Side-chain preferences of an antibody Fv against a Parasitiformes SH3 domain-binding glutamic acid-rich-like protein

The starting design is an antibody Fv modelled astride a helix of the SH3 domain-binding glutamic acid-rich-like protein from Parasitiformes. Every structure and binding outcome here is computed, and none is measured.

Target: MVIKMYVSGISASKEVKKNQQRALMILESIKVPFESIDITEPGKEEDRDFMKEHCKKVDGVCTLPPHFFNEKEYCGDFEDFDQATEEDRLILFLKLDPSEYNLNGSHDRASAPKACTTTTA

Starting design: VH: QVHLQQSGAELMKPGASVKISCKATGYTITDYFMEWVKQRPGHGLEWLGEIVPLLGLAHYNEKFKGKATFTTDTSSNTAYMQLSSLTSEDSAVYYCSRGDYQYGMDYWGQGTSVTVSS VL: DIVMTQATPSIPVTPGESVSISCRSNKSLQYVPGDYRLYWFLQRPGQSPRLLIFRASNRASGVPDRFSGSGSGTAFTLRISRVEAADVGIYFCLQNAFLPYTFGAGTKLELK

Modelled complex:
């Protein structure tokens, strides 16, 4: 399972850039496997079209980036992500198995699935 | 112009505590992680852990849990690490480093030498 | 903990030579497909570490193009073409795919 975060890199407003950085940091901190897809990069036209087809829309227009997918299944936009974070339900929002992940960064926090099986001397 | 300025060298007695500061300029600390790294001669580099200032979360290397405590002061854009119950094993150079999801530990402080005398 | 092994502790070098430094992990550092959480640092004498390569093969800003990273899975290489005197120091690899993050023991590059 790979979480896909669709972002706008070059042309994003100051607010969008801040929201994108916050979301990236949260995903990294909980060690959920994720890929950031910048829809403004050359060669990302198929990814951009996929996002636009499936993203949340208001009056026929996608809401602002970032947008979150579990593989190809839409999870929500930043407003949804932020609310899920505050309500301690981010793992469910991302459509991940709660038994494999822990929010809030304890020593029991799940890393990438099956990643933490090695011991050292 | 990202820069991390650490507090100066410390000469400490066993059993004392010390607090090392790491002041960031050129960026806002709530946008990144702050990583802490220990370096002793002959022991290489050891990751102590990290703090996520925006969330108030810290990940500690289990080896240093209870030894190191991370805090931040967002109003002064400064991260702190406190080392408690100092022993000679804590004599080292300690670095702070900015943590980024893409670049990793991309900017480092100059290091703070802690010497614990017997 | 993930063990990062830099098998060669020291490499004597003459300016102008090319050199390769290896780093191995005891588990794959693939975070997602195509993303290996392996980083290279240089620590010159008396200085803090400097990031050279991020995510196995990407050169950090301001790093000369004579530095390159390669590898995948559990085996990684830092290559330095046309070594300069300023390249002397200790090279460390780091993984951040698994907690706790762990460094290799380092490979010292020194003038013959």
């Amino acid at each position: 399972m790979v979480i896909k975060m669709y972002v706008s890199g070059i042309s994003a407003s100051k607010e969008v850039k801040k929201n994108q950085q916050r979301a990236l940091m949260i995903l990294e901190s909980i060690k959920v496997p994720f890929e950031s897809i910048d829809i403004t990069e050359p060669g990302k036209e198929e990814d951009r079209d996929f996002m636009k087809e499936h993203c949340k829309k208001v009056d026929g227009v996608c809401t602002l980036p970032p947008h979150f997918f579990n593989e190809k299944e839409y999870c929500g936009d930043f407003e949804d992500f932020d609310q899920a974070t505050e309500e301690d339900r981010l793992i469910l929002f991302l459509k991940l198995d709660p038994s494999e992940y822990n929010l809030n960064g304890s020593h029991d926090r799940a890393s990438a699935p099956k990643a933490c099986t090695t011991t050292t001397a | 112009q990202v820069h991390l300025q650490q507090s100066g060298a410390e000469l400490m007695k066993p059993g004392a505590s010390v607090k090392i500061s790491c002041k960031a300029t050129g960026y806002t600390i709530t946008d990144y992680f702050m990583e802490w790294v220990k370096q002793r001669p002959g022991h290489g580099l050891e990751w102590l852990g990290e703090i996520v200032p925006l969330l108030g979360l810290a990940h500690y290397n289990e080896k240093f849990k209870g030894k190191a405590t991370f805090t931040t002061d967002t109003s002064s854009n400064t991260a702190y690490m406190q080392l408690s119950s100092l022993t000679s094993e804590d004599s080292a150079v300690y670095y702070c480093s900015r943590g980024d999801y893409q670049y990793g530990m991309d900017y480092w402080g100059q290091g703070t030498s802690v010497t614990v005398s017997s | 903990d993930i063990v990062m092994t830099q098998a060669t502790p020291s490499i004597p070098v003459t300016p102008g030579e090319s050199v390769s430094i290896s780093c191995r992990s005891n588990k794959s550092l693939q975070y997602v497909p195509g993303d290996y959480r392996l980083y290279w640092f240089l620590q010159r004498p008396g200085q803090s570490p400097r990031l050279l390569i991020f995510r196995a093969s990407n050169r950090a800003s301001g790093v000369p193009d004579r530095f390159s990273g390669s590898g995948s899975g559990t085996a990684f290489t830092l290559r330095i073409s046309r070594v300069e005197a300023a390249d002397v120091g200790i090279y460390f690899c780091l993984q951040n795919a698994f907690l706790p993050y762990t460094f290799g023991a380092g490979t010292k590059l020194e003038l013959k």

Numbering is sequential along each chain; H: and L: mark the binder's heavy and light chains, and unprefixed residues are the target's. The heavy chain covers the helix from Gln21 to Ser29, while the light chain meets Lys31 to Phe34 just beyond it and pairs L:Arg37 with Glu28. Each variant is built on the best design so far, called the parent sequence.

The first variant has histidine in place of H:Phe33, which lies against Met25, Glu28 and Ser29, and isoleucine in place of H:Val52, which touches Met25 and Ser29. These edits are expected to lower affinity and are discarded. No reliable pose emerges. A polar imidazole may cover Met25 less well than a phenyl ring, but the two effects are not separated.

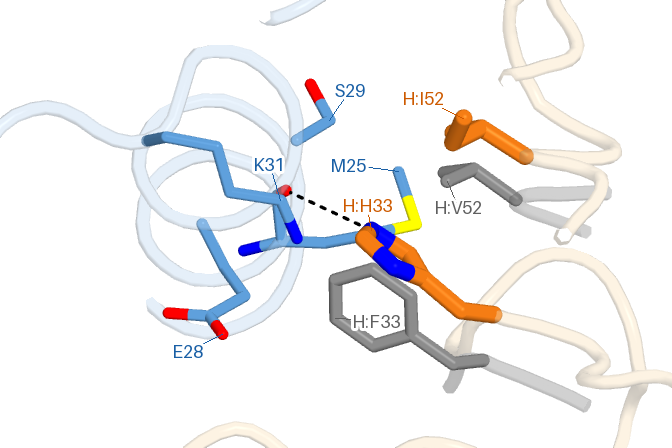
Histidine at H:33 and isoleucine at H:52 beside Met25, Glu28 and Ser29, with old side chains gray, new ones orange and target residues blue. These views use one predicted model apiece and draw its polar contacts as dashes; the text counts only contacts that most of the models share.

Next come tyrosine in place of H:Thr30, which grazes Met25, and isoleucine in place of H:Tyr101, which rests on Leu24, Glu28 and Phe34. The pair makes for a better predicted binder and enters the parent sequence. H:Tyr30 finds no lasting partner, while H:Ile101 trades Phe34 for Met25. The pose shifts, sacrificing the H:Glu50–Lys31 salt bridge but adding backbone hydrogen bonds with Arg22 and Lys114. A compact aliphatic group plausibly suits Leu24 and Met25, although neither edit is tested alone.

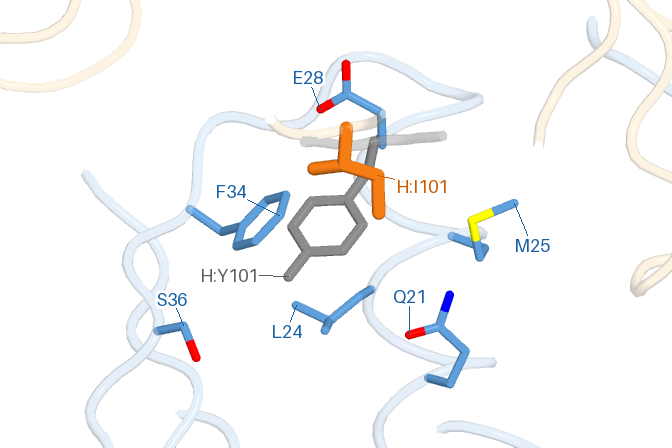
Isoleucine in place of H:Tyr101, with Leu24, Met25, Glu28 and Phe34.

Proline in place of H:Tyr32, which only brushes Met25, accompanies isoleucine in place of L:Tyr101, which lies along Lys31 and hydrogen-bonds to it. Carrying these, the binder is probably weaker than the parent sequence in the model. The proline still brushes Met25, but the isoleucine loses Lys31 as the pose moves. Lacking a hydroxyl, it cannot replace the hydrogen bond, which may explain part of the decline.

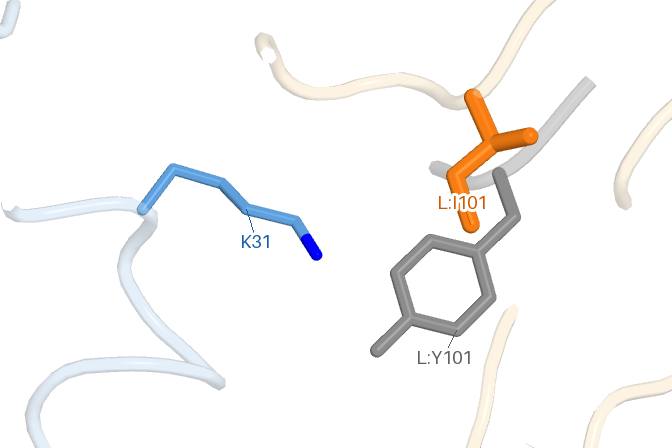
Isoleucine in place of L:Tyr101, with Lys31.

Another variant places tyrosine at H:Asp31, in slight contact with Gln21 and Met25, and proline in place of H:Phe33, which covers Met25, Glu28 and Ser29. The computed outcome is strongly negative for binding. The tyrosine adds no contact, the proline retains only Met25, and the repositioned heavy chain lets go of Pro113 and Lys114. Removing the phenyl ring probably leaves the helix poorly covered, and proline may also strain the loop.

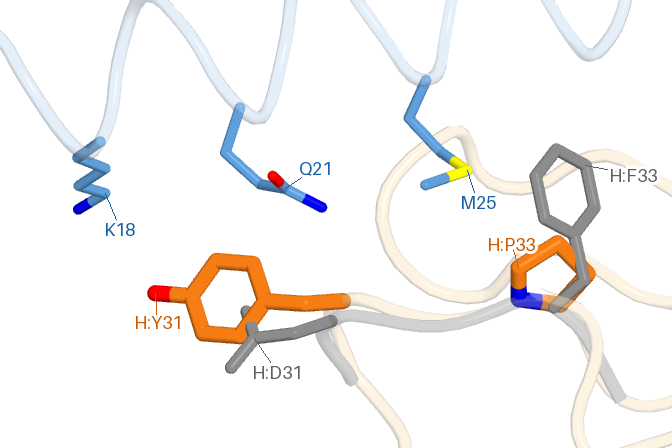
Tyrosine at H:31 and proline at H:33 near Gln21 and Met25, with the old binder laid onto the new pose.

Isoleucine in place of H:Val52, now marginal to Met25, returns alongside tyrosine in place of L:Leu99, which leans on Lys31. With these edits, the modelled association seems to improve, and both are carried forward. H:Ile52 skims Met25 and Ser29, while L:Tyr99 keeps Lys31 and hydrogen-bonds to the Ser29 backbone. That bond is a plausible contributor, though the shifted pose gives up the one to Lys114. Isoleucine being acceptable here, suspicion for the first variant falls on the histidine.

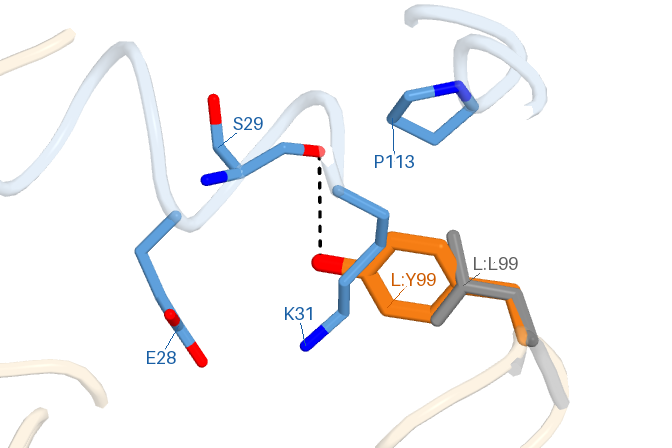
Tyrosine in place of L:Leu99 near Ser29 and Lys31, with the old binder laid onto the new pose.

Alanine in place of H:Leu54, which touches Arg22 and Met25, is paired with glycine in place of L:Lys27, which has no stable partner. Predicted binding holds about steady, and the parent sequence stands. Alanine gives up packing against Arg22 but keeps Met25 and a backbone hydrogen bond to Arg22; the glycine touches nothing consistently. The backbone at H:54 may therefore matter more than side-chain bulk.

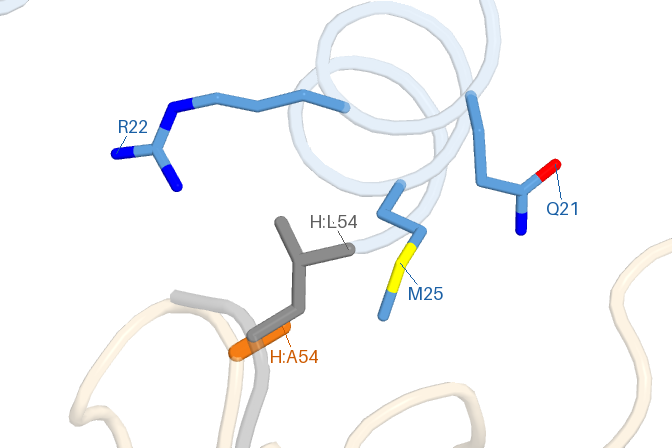
Alanine in place of H:Leu54, with Gln21, Arg22 and Met25.

The next edit is tryptophan in place of L:Phe98, which at this stage has no persistent target contact. It is expected to leave affinity essentially intact and is not retained. The indole reaches Asp108 and Arg109, and the heavy chain gains backbone bonds with Lys114 and Cys116. These contacts lie in a terminal stretch that may be too mobile to reward them reliably.

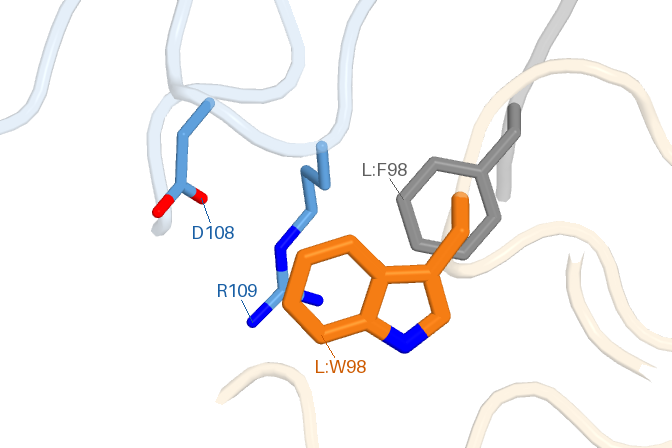
Tryptophan in place of L:Phe98, with Asp108 and Arg109.

Aspartate in place of H:Tyr32 alters a residue at the fringe of Met25. Against the target, it makes for a worse predicted binder. The glancing contact persists, so the contacts offer no explanation. Since proline here also belongs to a poorer variant, the tyrosine may support its own loop.

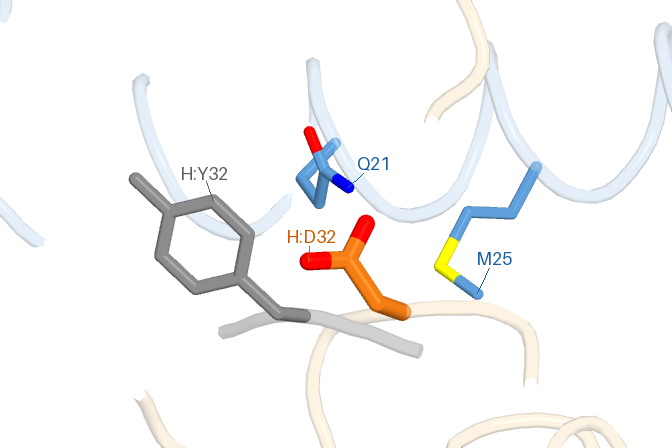
Aspartate in place of H:Tyr32, with Gln21 and Met25.

The following variant has proline in place of both L:Leu29, which has no regular target partner, and L:Tyr101, the hydrogen-bond partner of Lys31. Carrying them, the binder is predicted to be far weaker than the parent sequence. Neither proline engages the target, and the pose changes. Losing the hold on Lys31 and constraining two loops could both contribute.

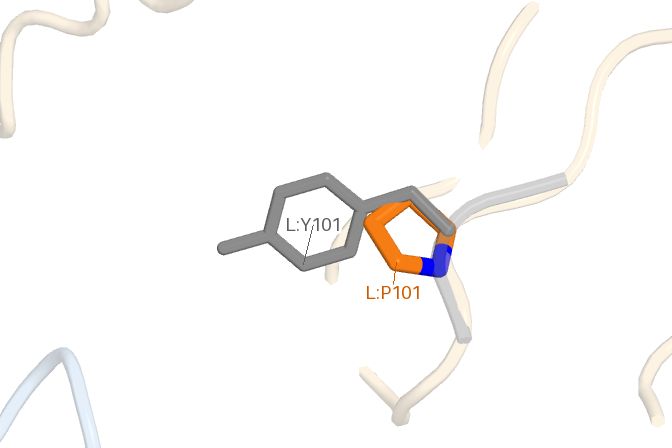
Proline in place of L:Tyr101, with the old binder laid onto the new pose and no target residue close enough to draw.

Proline in place of L:Tyr101, beside Lys31, is then combined with leucine in place of H:Ala58, which grazes Cys116 and Thr117. The computed effect on binding is again strongly negative. In a shifted pose, H:Leu58 meets Asp108, Arg109 and Ala110, but hydrogen bonds to Lys31 and Gln21 disappear. New terminal contacts apparently cannot compensate. Every variant lacking L:Tyr101 fares worse, which implicates it, although a second edit is always present.

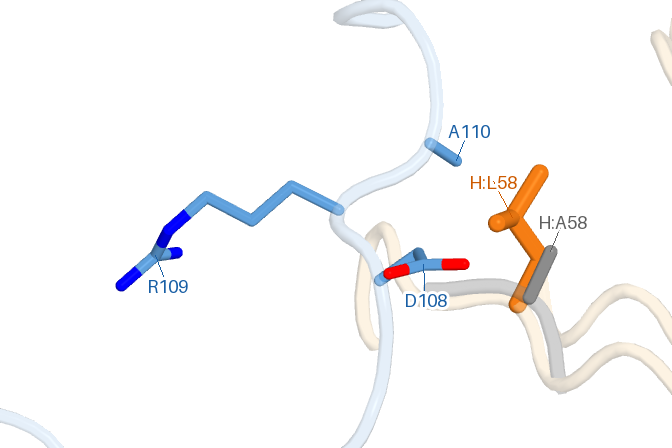
Leucine in place of H:Ala58 near Asp108, Arg109 and Ala110, with the old binder laid onto the new pose.

Phenylalanine in place of L:Tyr31 removes the hydroxyl from a ring lying on Lys31, Val32 and Pro33. The predicted association seems to improve, and the edit joins the parent sequence. The ring keeps those neighbours and adds Phe34 and Arg109, while L:Tyr99 gains a backbone bond with Arg109. This edit alone accounts for the gain, perhaps because a wholly nonpolar ring settles more easily into this largely hydrophobic patch.

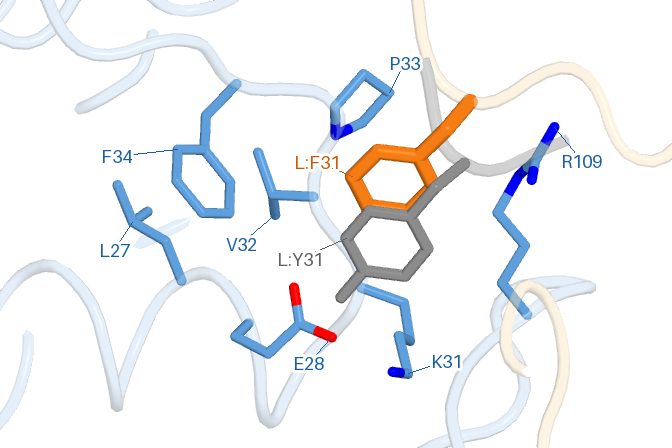
Phenylalanine in place of L:Tyr31, with Lys31, Val32, Pro33, Phe34 and Arg109.

Threonine in place of H:Phe33, over Met25 and Glu28, comes with methionine in place of H:Leu55, which contacts Arg22, Met25 and Ile26. With these edits, predicted binding weakens sharply. Threonine hardly reaches Met25, methionine exchanges Arg22 for Ser29, and light-chain bonds to Arg109 are lost. As with histidine and proline, the missing phenyl ring is the likeliest cause, though it is not isolated.

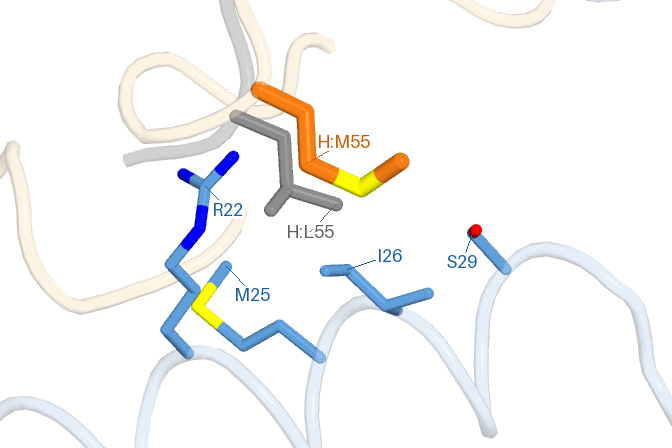
Methionine in place of H:Leu55, with Arg22, Met25, Ile26 and Ser29.

Phenylalanine in place of H:Leu54, against Gln21, Arg22 and Met25, is tried with isoleucine in place of H:Leu57, against Pro113. The pair is expected to lower affinity. The pose moves, H:54 loses Gln21 and its backbone bond to Arg22, H:Ile57 leaves Pro113, and H:Leu55 slips off Arg22 and Met25. Since alanine preserves that bond, the bulky ring may be displacing the loop.

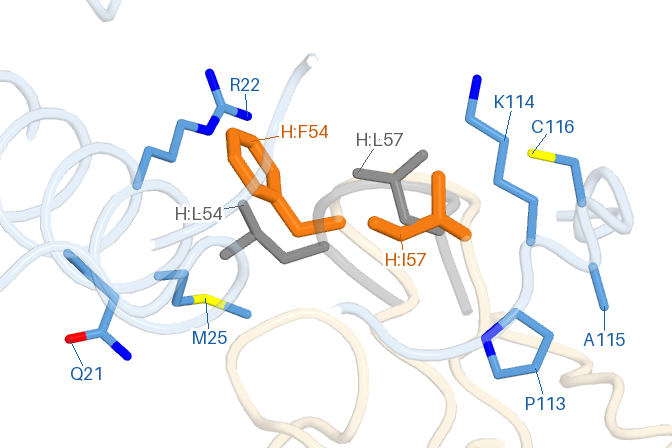
Phenylalanine at H:54 and isoleucine at H:57, with Gln21, Arg22, Met25 and Pro113.

Proline in place of H:Ile101, on Leu24, Met25 and Glu28, is joined by glutamate in place of L:Tyr99, which touches Lys31 and Ala110 and bonds to the Arg109 backbone. They make for a much worse predicted binder. Proline keeps the same neighbours, but glutamate only grazes Arg109, and H:Leu54 and H:Leu55 lose Met25 in the altered pose. Glutamate forms no salt bridge with Lys31, whose aliphatic stem may favor the nonpolar surface of leucine or tyrosine; proline could also distort its loop.

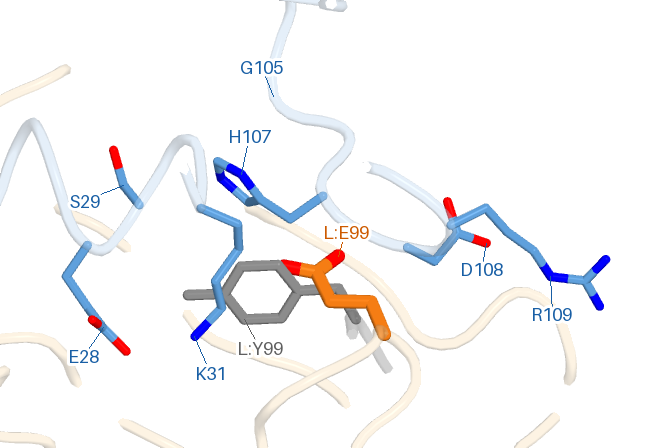
Glutamate in place of L:Tyr99, with Glu28, Lys31 and Arg109.

The best design overall carries H:Tyr30, H:Ile52, H:Ile101, L:Phe31 and L:Tyr99. It is predicted to bind far better than the starting design, through a confidently modelled interface.

Final design: VH: QVHLQQSGAELMKPGASVKISCKATGYTIYDYFMEWVKQRPGHGLEWLGEIIPLLGLAHYNEKFKGKATFTTDTSSNTAYMQLSSLTSEDSAVYYCSRGDIQYGMDYWGQGTSVTVSS VL: DIVMTQATPSIPVTPGESVSISCRSNKSLQFVPGDYRLYWFLQRPGQSPRLLIFRASNRASGVPDRFSGSGSGTAFTLRISRVEAADVGIYFCLQNAFYPYTFGAGTKLELK

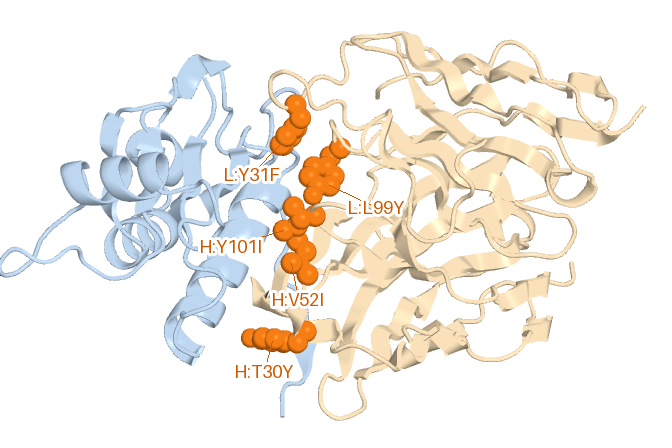
The final complex, with the target pale blue, the binder pale orange and side chains that differ from the start as orange spheres.

The predictions favor nonpolar cover for the helix around Met25: phenylalanine at H:33, aliphatic residues at H:55 and H:101, and leucine or alanine at H:54, preserving the backbone bond to Arg22. Beyond the helix, they favor tyrosines at L:99 and L:101 against Lys31 and phenylalanine at L:31 over Val32 to Phe34, with the L:Arg37–Glu28 salt bridge retained, though untested. Only the L:31 gain is traced to a single edit. The predictions discourage prolines in these loops, small or polar replacements for H:Phe33, a large ring at H:54, acidic residues at H:32 or L:99, and reliance on extra terminal contacts at the expense of the helix and Lys31.